The target was a DUF4242 domain-containing protein from an unclassified Mycobacterium.

Target sequence: MDASVDCVSCYFAEWYLANLTQDAVERLVTRLQAALENSDGEFSVVRLVGAVAVPEDEVFYGVFAATSPESVTEVCERIGMPPGRLTASVGAWFASA

Starting minibinder: SRRELRRALRALAEEVAREEGFDGPVAVRLHARTVNVVLYPDDESYGSEEAERLKRALARRLRRFLRRRRLRFDLEFRVTPNPLQ

Backbone model:
Amino acid sequence: MDASVDCVSCYFAEWYLANLTQDAVERLVTRLQAALENSDGEFSVVRLVGAVAVPEDEVFYGVFAATSPESVTEVCERIGMPPGRLTASVGAWFASA
Amino acid sequence: SRRELRRALRALAEEVAREEGFDGPVAVRLHARTVNVVLYPDDESYGSEEAERLKRALARRLRRFLRRRRLRFDLEFRVTPNPLQ
Repeated sequence: MDASVDCVSCYFAEWYLANLTQDAVERLVTRLQAALENSDGEFSVVRLVGAVAVPEDEVFYGVFAATSPESVTEVCERIGMPPGRLTASVGAWFASA
Repeated sequence: SRRELRRALRALAEEVAREEGFDGPVAVRLHARTVNVVLYPDDESYGSEEAERLKRALARRLRRFLRRRRLRFDLEFRVTPNPLQ
């Protein structure tokens, strides 16, 4: 009902990774989600909106909803996953299933 | 094609890494006019001196490759823990 009331900005993160198998991608997503769920007050305003992997290009993309790019970077760096690139103020659209 | 170029650069980077004794994955990403090369050492003790030596060897070989094909790209290198470990 209220999916459209989120006022936080979206951030587009890129990681340059070889060997992006389905299992590897699932592990990356799980690791990110765990970091966001385990952050009591540190990462409470950061949410993973979506992820896309392109193994042929050796890149993993994550879309985050957050109040600042620093909060996204901090979460990623804390779990040893600093992004190779972070783009602020992106729009993201995902067709519903 | 851009995809073919990336694969060739990655293959060359992997070759150079092996020659320099680097054990670990190598990834290559093309973004705009930059070749991003990421190195994932298997061992935390992989020192900064070894990293700089490898980066210099990579830069030399990758710039030669690009020059021969009349391609103009900047090179960026990162050495970082493997998030898939």

Every structure and outcome here was computed, so each describes a predicted interface and none is a laboratory measurement.

## Candidate 1

For Arg3Lys, Ala27Asp and Asn36Leu together, the call was that predicted binding went down. The changes fell in the binder's first helix, first strand and second strand, respectively. Neither this candidate nor the starting design could be placed reliably on the target, so no contacts explained the decline. The starting design remained the baseline.

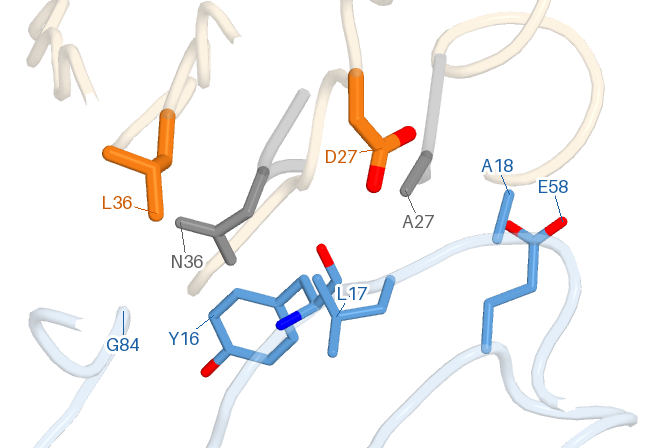
Ala27Asp and Asn36Leu are shown near target Tyr16, Leu17, Ala18 and Glu58, with old side chains gray, new ones orange and target residues blue. In every panel, a dashed line is a polar contact in that particular model; the text goes by what most predictions agree on, which may be fewer bonds.

## Candidate 2

Predicted binding by the Arg10Tyr, His31Asp and Asn36Tyr variant trailed that of the baseline. It lost a positive charge from the first helix and gained a negative one on the first strand. Its position on the target was again uncertain, leaving the cause unknown, and the changes were dropped.

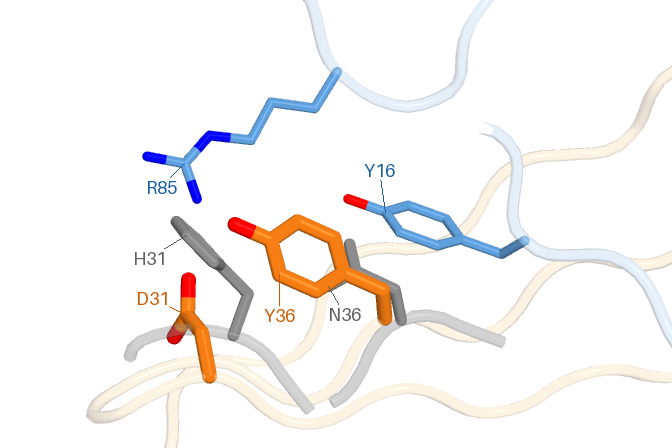
His31Asp and Asn36Tyr are shown with target Tyr16 and Arg85.

## Candidate 3

The changes were Arg10Lys and Asn36His, and the binder's modelled hold became far tighter. A well-defined complex emerged. Binder Lys10 lay against target Glu58 and formed a salt bridge with it, while binder His36 rested on target Tyr16. Lysine suits an acidic partner, and histidine offers a flat ring to an aromatic one, but neither change could be credited alone. This became the baseline.

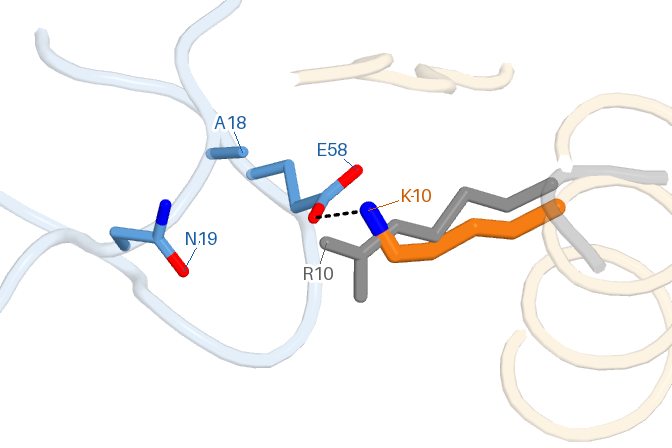
Arg10Lys is shown with target Ala18, Asn19 and Glu58.

## Candidate 4

Arg78Gln lowered predicted binding. From the binder's third strand, arginine had donated a hydrogen bond to the backbone of target Pro83. Glutamine only grazed target Pro82 and Gly84. It can donate hydrogen bonds too, but was probably too short to make this one. Arg78 stayed.

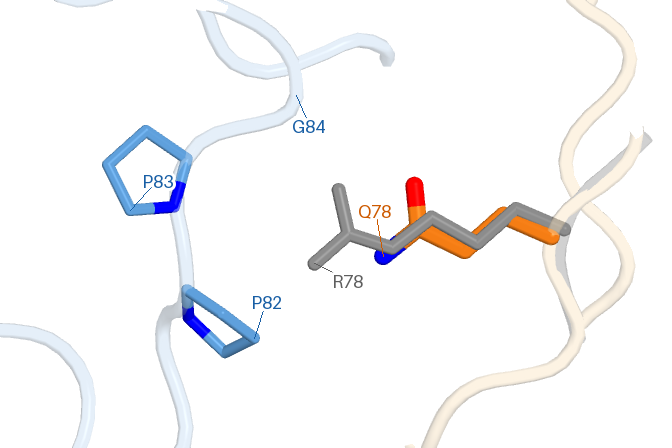
Arg78Gln is shown with target Pro82, Pro83 and Gly84.

## Candidate 5

The Arg78His variant fell far behind the baseline in computed binding. Where arginine had reached the backbone of target Pro83, the whole binder now lacked a dependable placement. Histidine is shorter, stiffer and mostly uncharged, which again suggested a need for a long donor. It was discarded.

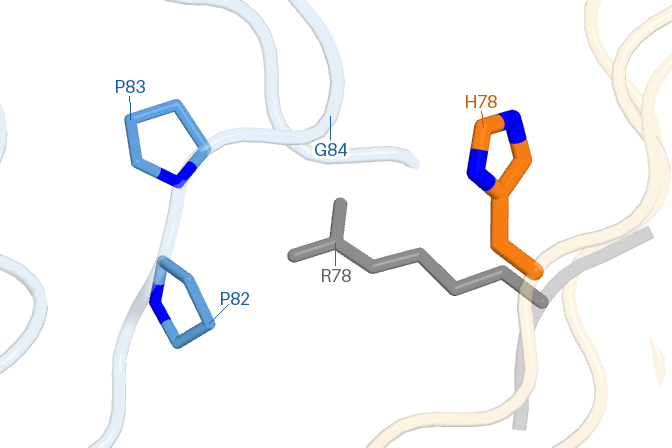
Arg78His is shown with target Pro82, Pro83 and Gly84.

## Candidate 6

With Arg7Asp, the predicted hold became much looser. Binder Arg7, in the first helix, had only brushed target Glu56, yet replacing it left the complex unresolved. Aspartate put a negative charge toward an acidic patch, so repulsion may have mattered more than the lost contact. Arg7 was retained.

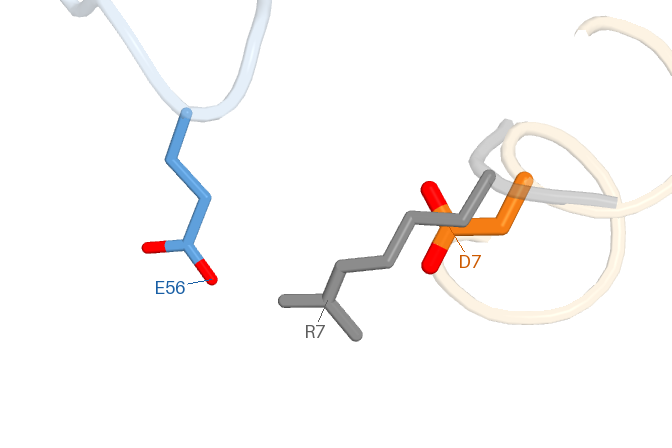
Arg7Asp is shown with target Glu56.

## Candidate 7

For Arg3Ala with Val38Ile, the prediction was a steep drop in binding. Binder Arg3 had formed salt bridges with target Glu56 and Asp57, and binder Val38, on the second strand, had leaned on target Tyr16. No convincing arrangement remained. Alanine cannot pair with an acid, and isoleucine may have crowded the tyrosine, but the effects could not be separated. Neither was kept.

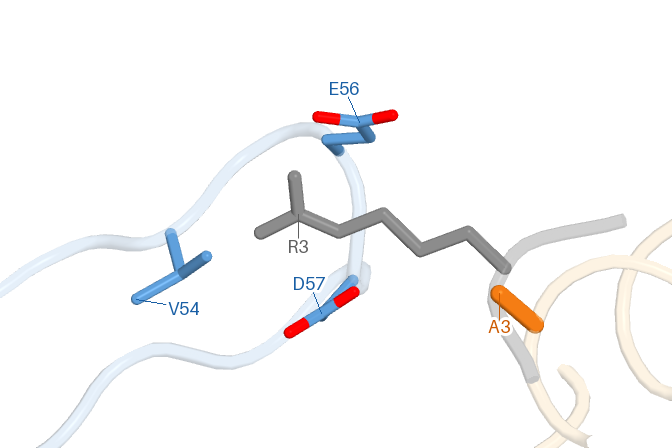
Arg3Ala is shown with target Val54, Glu56 and Asp57.

## Candidate 8

Predicted binding by the Arg29His variant surpassed that of the baseline. On the binder's first strand, arginine had lain against target Tyr16 and Val59 and hydrogen bonded to target Tyr61. Histidine kept the packing but bonded to the backbone of target Asp57 instead. A compact ring may have fitted here with less flexibility to give up. This became the baseline.

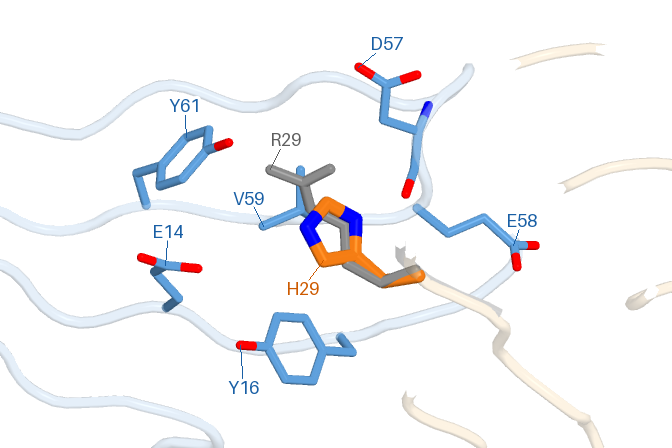
Arg29His is shown with target Glu14, Tyr16, Asp57, Glu58, Val59 and Tyr61.

## Candidate 9

Ala27Gly and Leu84Phe together greatly loosened the modelled hold. Binder Ala27 had nestled against target Leu17 and Ala18, which glycine scarcely reached. In a binder loop, Phe84 kept leucine's contacts with target Ala24 and Leu28 and added Leu20.

Binder Tyr40 gained contact with target Ala18, but the backbone hydrogen bond from binder Val28 to target Glu58 disappeared, as did packing by binder Val38 and Pro83. Glycine's flexibility may have unsettled the first strand, although the changes were not separated. Both were dropped.

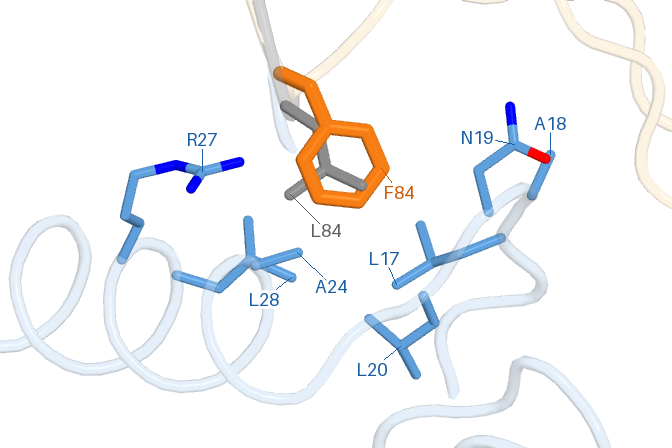
Leu84Phe is shown with target Leu17, Ala18, Asn19, Leu20, Ala24, Arg27 and Leu28.

## Candidate 10

The call for Val26Thr, Val38Thr and Arg78Ser was a large fall in predicted binding. Binder position 26 stayed at the fringe of target Ala18 and Glu58. The more polar Thr38 largely lost valine's contact with target Tyr16, and the short Ser78 lost arginine's bond to the target backbone. Either loss could have contributed, and the baseline stood.

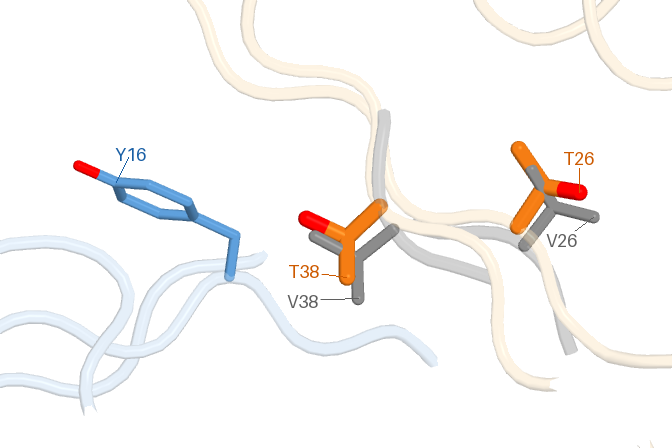
Val26Thr and Val38Thr are shown with target Tyr16.

## Candidate 11

The variant carrying Val28Leu, Glu44Pro and Thr80Ala exceeded the baseline in computed binding. Binder Leu28 preserved valine's backbone hydrogen bond to target Glu58. Binder position 44, in a loop, had no lasting target contact before or after, and Ala80 gave up threonine's faint contact with target Pro82. Nearby, binder Pro81 settled against target Gly80.

These small differences did not clearly explain the gain, which may have involved the binder's own shape. All three changes entered the baseline.

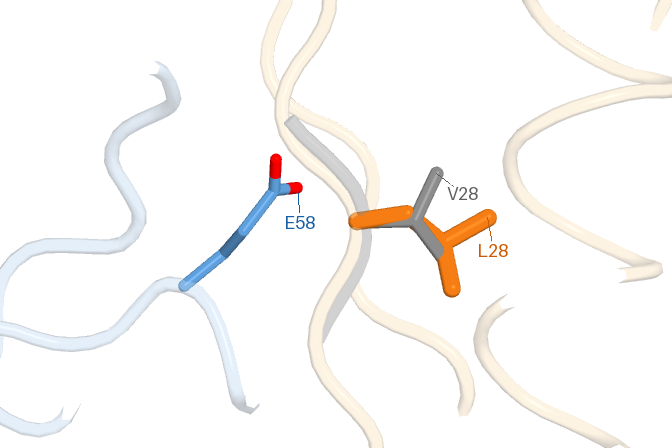
Val28Leu is shown with target Glu58.

## Candidate 12

Ala51Ile with Leu84Phe left the predicted hold neither tighter nor looser. Position 51, in the binder's second helix, stayed clear of the target, and Phe84 covered target Ala24 and Leu28 as leucine had. Binder Ala27 and Arg78 picked up contacts with target Tyr16 and Gly84, respectively, while binder Pro81 left target Gly80. The baseline was unchanged.

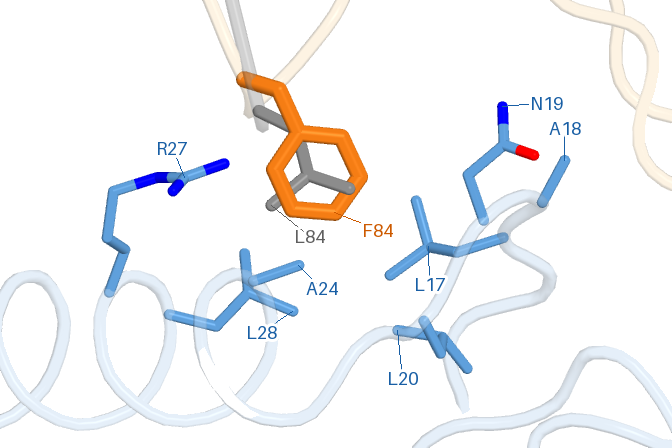
Leu84Phe is shown beside target Leu17, Ala18, Asn19, Leu20, Ala24, Arg27 and Leu28.

## Candidate 13

For Leu28Val, Tyr40Gln and Arg78Gln, predicted binding went down. Binder position 28 kept its backbone bond. In a binder loop, Gln40 still touched target Leu17 but hydrogen bonded to the backbone of target Ala18, whereas tyrosine had reached that of Tyr16.

Binder Arg78, which in this baseline bonded to the backbone of target Pro82, gave way to a glutamine that merely skimmed target Gly84. Arg78Gln had already hurt on its own, making it a likely contributor. None of the changes was kept.

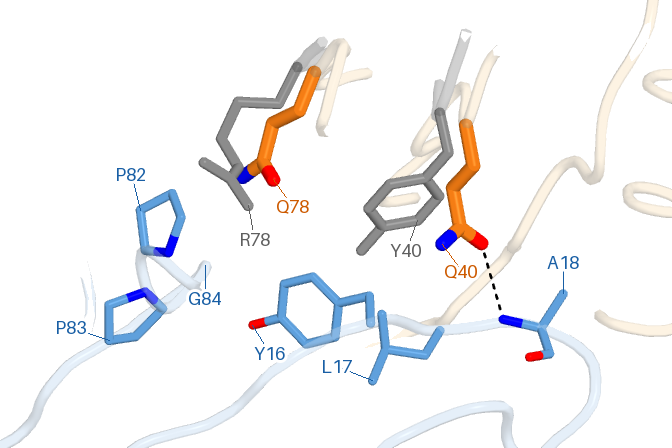
Tyr40Gln and Arg78Gln are shown with target Tyr16, Leu17, Ala18, Pro82, Pro83 and Gly84.

## Candidate 14

Modelled binding by the Arg3Gly, Lys10Arg and Leu28Glu variant lagged far behind the baseline. Binder Gly3 lost the salt bridges to target Glu56 and Asp57, and binder Arg6 switched from target Glu58 to Asp57. Binder Arg10 still paired with target Glu58, as lysine had. Binder Glu28 kept the backbone bond to that residue but brought a like charge near it. A poorer charge match was a plausible cause, and the set was dropped.

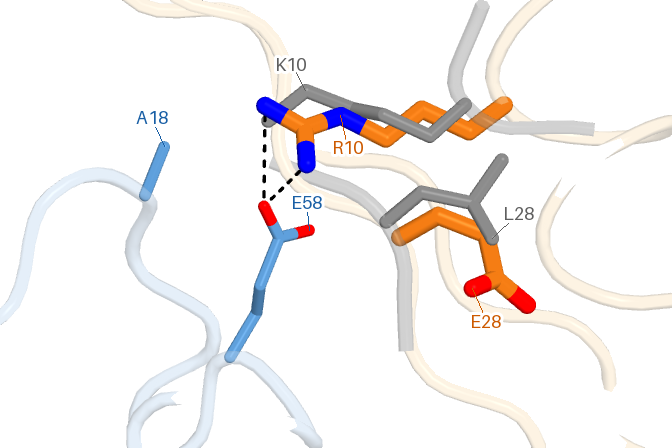
Lys10Arg and Leu28Glu are shown with target Ala18 and Glu58.

## Candidate 15

The changes were Arg7Met, Arg78Asn and Leu84Asn, and the expected hold was far looser. In the baseline, binder Arg7 formed a salt bridge with target Glu56, Arg78 bonded to the target backbone, and Leu84 covered target Ala24 and Leu28. The variant could not be located with any certainty. It had given up a charge, a long donor and a hydrophobic side chain at once, so the blame could not be divided. The baseline stood.

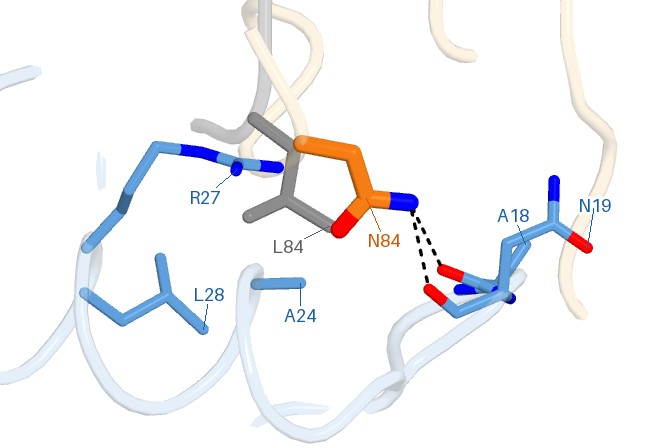
Leu84Asn is shown with target Ala18, Asn19, Ala24, Arg27 and Leu28.

## Candidate 16

For Leu84Phe alone, predicted binding was flat. Phenylalanine met target Ala24 and Leu28 just as leucine had, and binder Pro81 added a contact with target Pro82. This patch of target helix apparently accepted either hydrophobic side chain. That pointed to Ala27Gly as the likelier problem in candidate 9, though the baseline had since changed. Leu84 stayed.

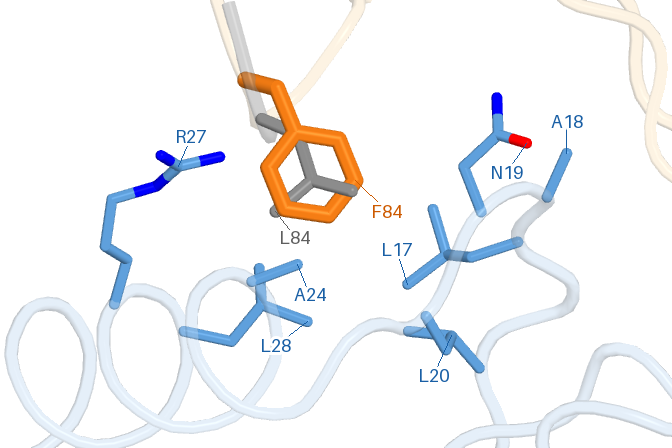
Leu84Phe is shown among target Leu17, Ala18, Asn19, Leu20, Ala24, Arg27 and Leu28.

## Candidate 17

The Ala27Phe variant fell well short of the baseline in predicted binding. Phenylalanine extended alanine's contacts with target Leu17 and Ala18 to Tyr16 and Glu58, and binder His31 and His36 also gained partners. However, binder Arg3 lost its salt bridge to target Glu56, and binder Arg6 lost its bond to that residue's backbone.

The bulky ring probably shifted the binder, trading valuable polar interactions for less useful ones. Ala27 was retained.

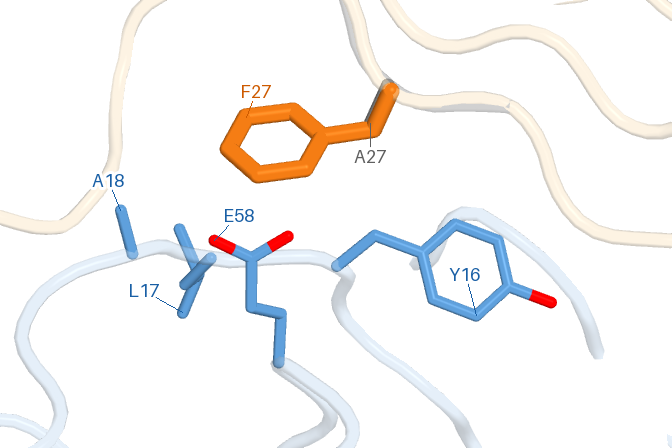
Ala27Phe is shown with target Tyr16, Leu17, Ala18 and Glu58, with the old binder laid onto the new pose.

## Candidate 18

His31Arg made no clear difference to the computed hold. On the binder's first strand, histidine had touched target Arg85 and hydrogen bonded to it. Arginine kept the contact but lost the bond and set positive charges side by side. The contacts did not explain why this was tolerated, though surrounding water may have softened the repulsion. His31 stayed.

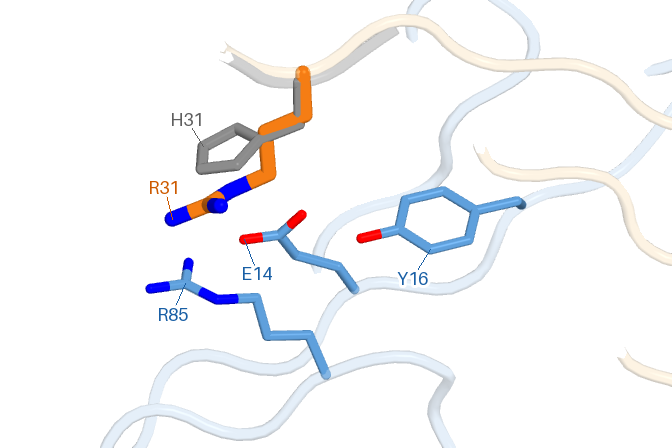
His31Arg is shown with target Glu14, Tyr16 and Arg85.

## Candidate 19

The call for Ala32Asp was essentially unchanged predicted binding. Neither residue at this binder loop position made lasting contact with the target, so the new charge presumably had little to attract or repel. The change was not adopted.

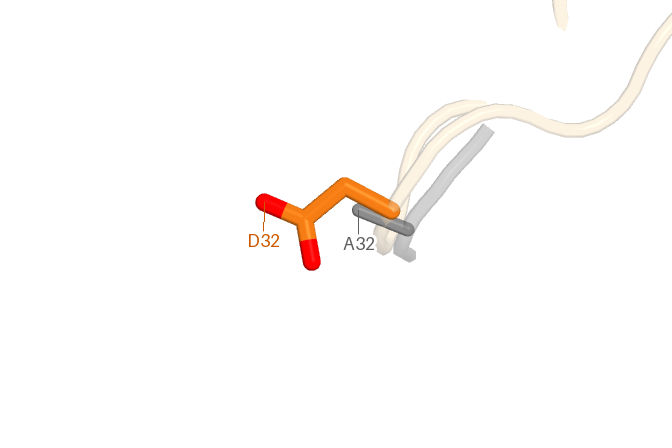
Ala32Asp is shown with no target residue close enough to be drawn.

## The final design

Candidate 11 was the best design overall, with a confidently modelled interface and far better predicted binding than the start. It carried Arg10Lys, Val28Leu, Arg29His, Asn36His, Glu44Pro and Thr80Ala.

Final sequence: SRRELRRALKALAEEVAREEGFDGPVALHLHARTVHVVLYPDDPSYGSEEAERLKRALARRLRRFLRRRRLRFDLEFRVAPNPLQ

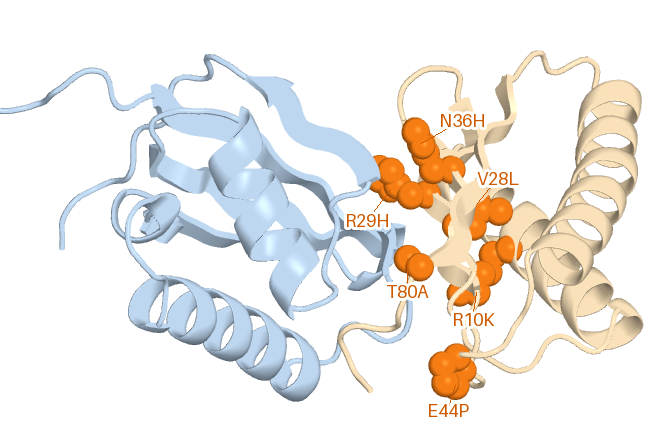
The whole final complex is shown with the target pale blue, the binder pale orange and the side chains that differ from the start as orange spheres.

The predictions favored a positive helical face against target Glu56, Asp57 and Glu58, supplied by binder Arg3, Arg6, Arg7 and Lys10. Beside it, they favored a backbone hydrogen bond from binder position 28 to target Glu58, a small alanine at 27 against target Leu17 and Ala18, and histidine at 29. Binder His29, His36, Val38 and Tyr40 gathered around target Tyr16, offering rings, a modest nonpolar side chain and a hydrogen bond to its backbone.

Toward the binder's C terminus, the preference was for a long donor, arginine, at 78 to reach the target backbone around Pro82 and Pro83. Binder Pro83 lay against target Leu17, Leu28 and Met81, while either leucine or phenylalanine at 84 served to cover target Ala24 and Leu28. Binder positions 31, 32 and 51 tolerated the replacements tried.

The predictions argued most clearly against an acid at binder position 7, a bulky ring at 27 and shorter side chains at 78. Less directly, since other changes came with them, they argued against removing Arg3, placing glycine at 27 or departing from Val38.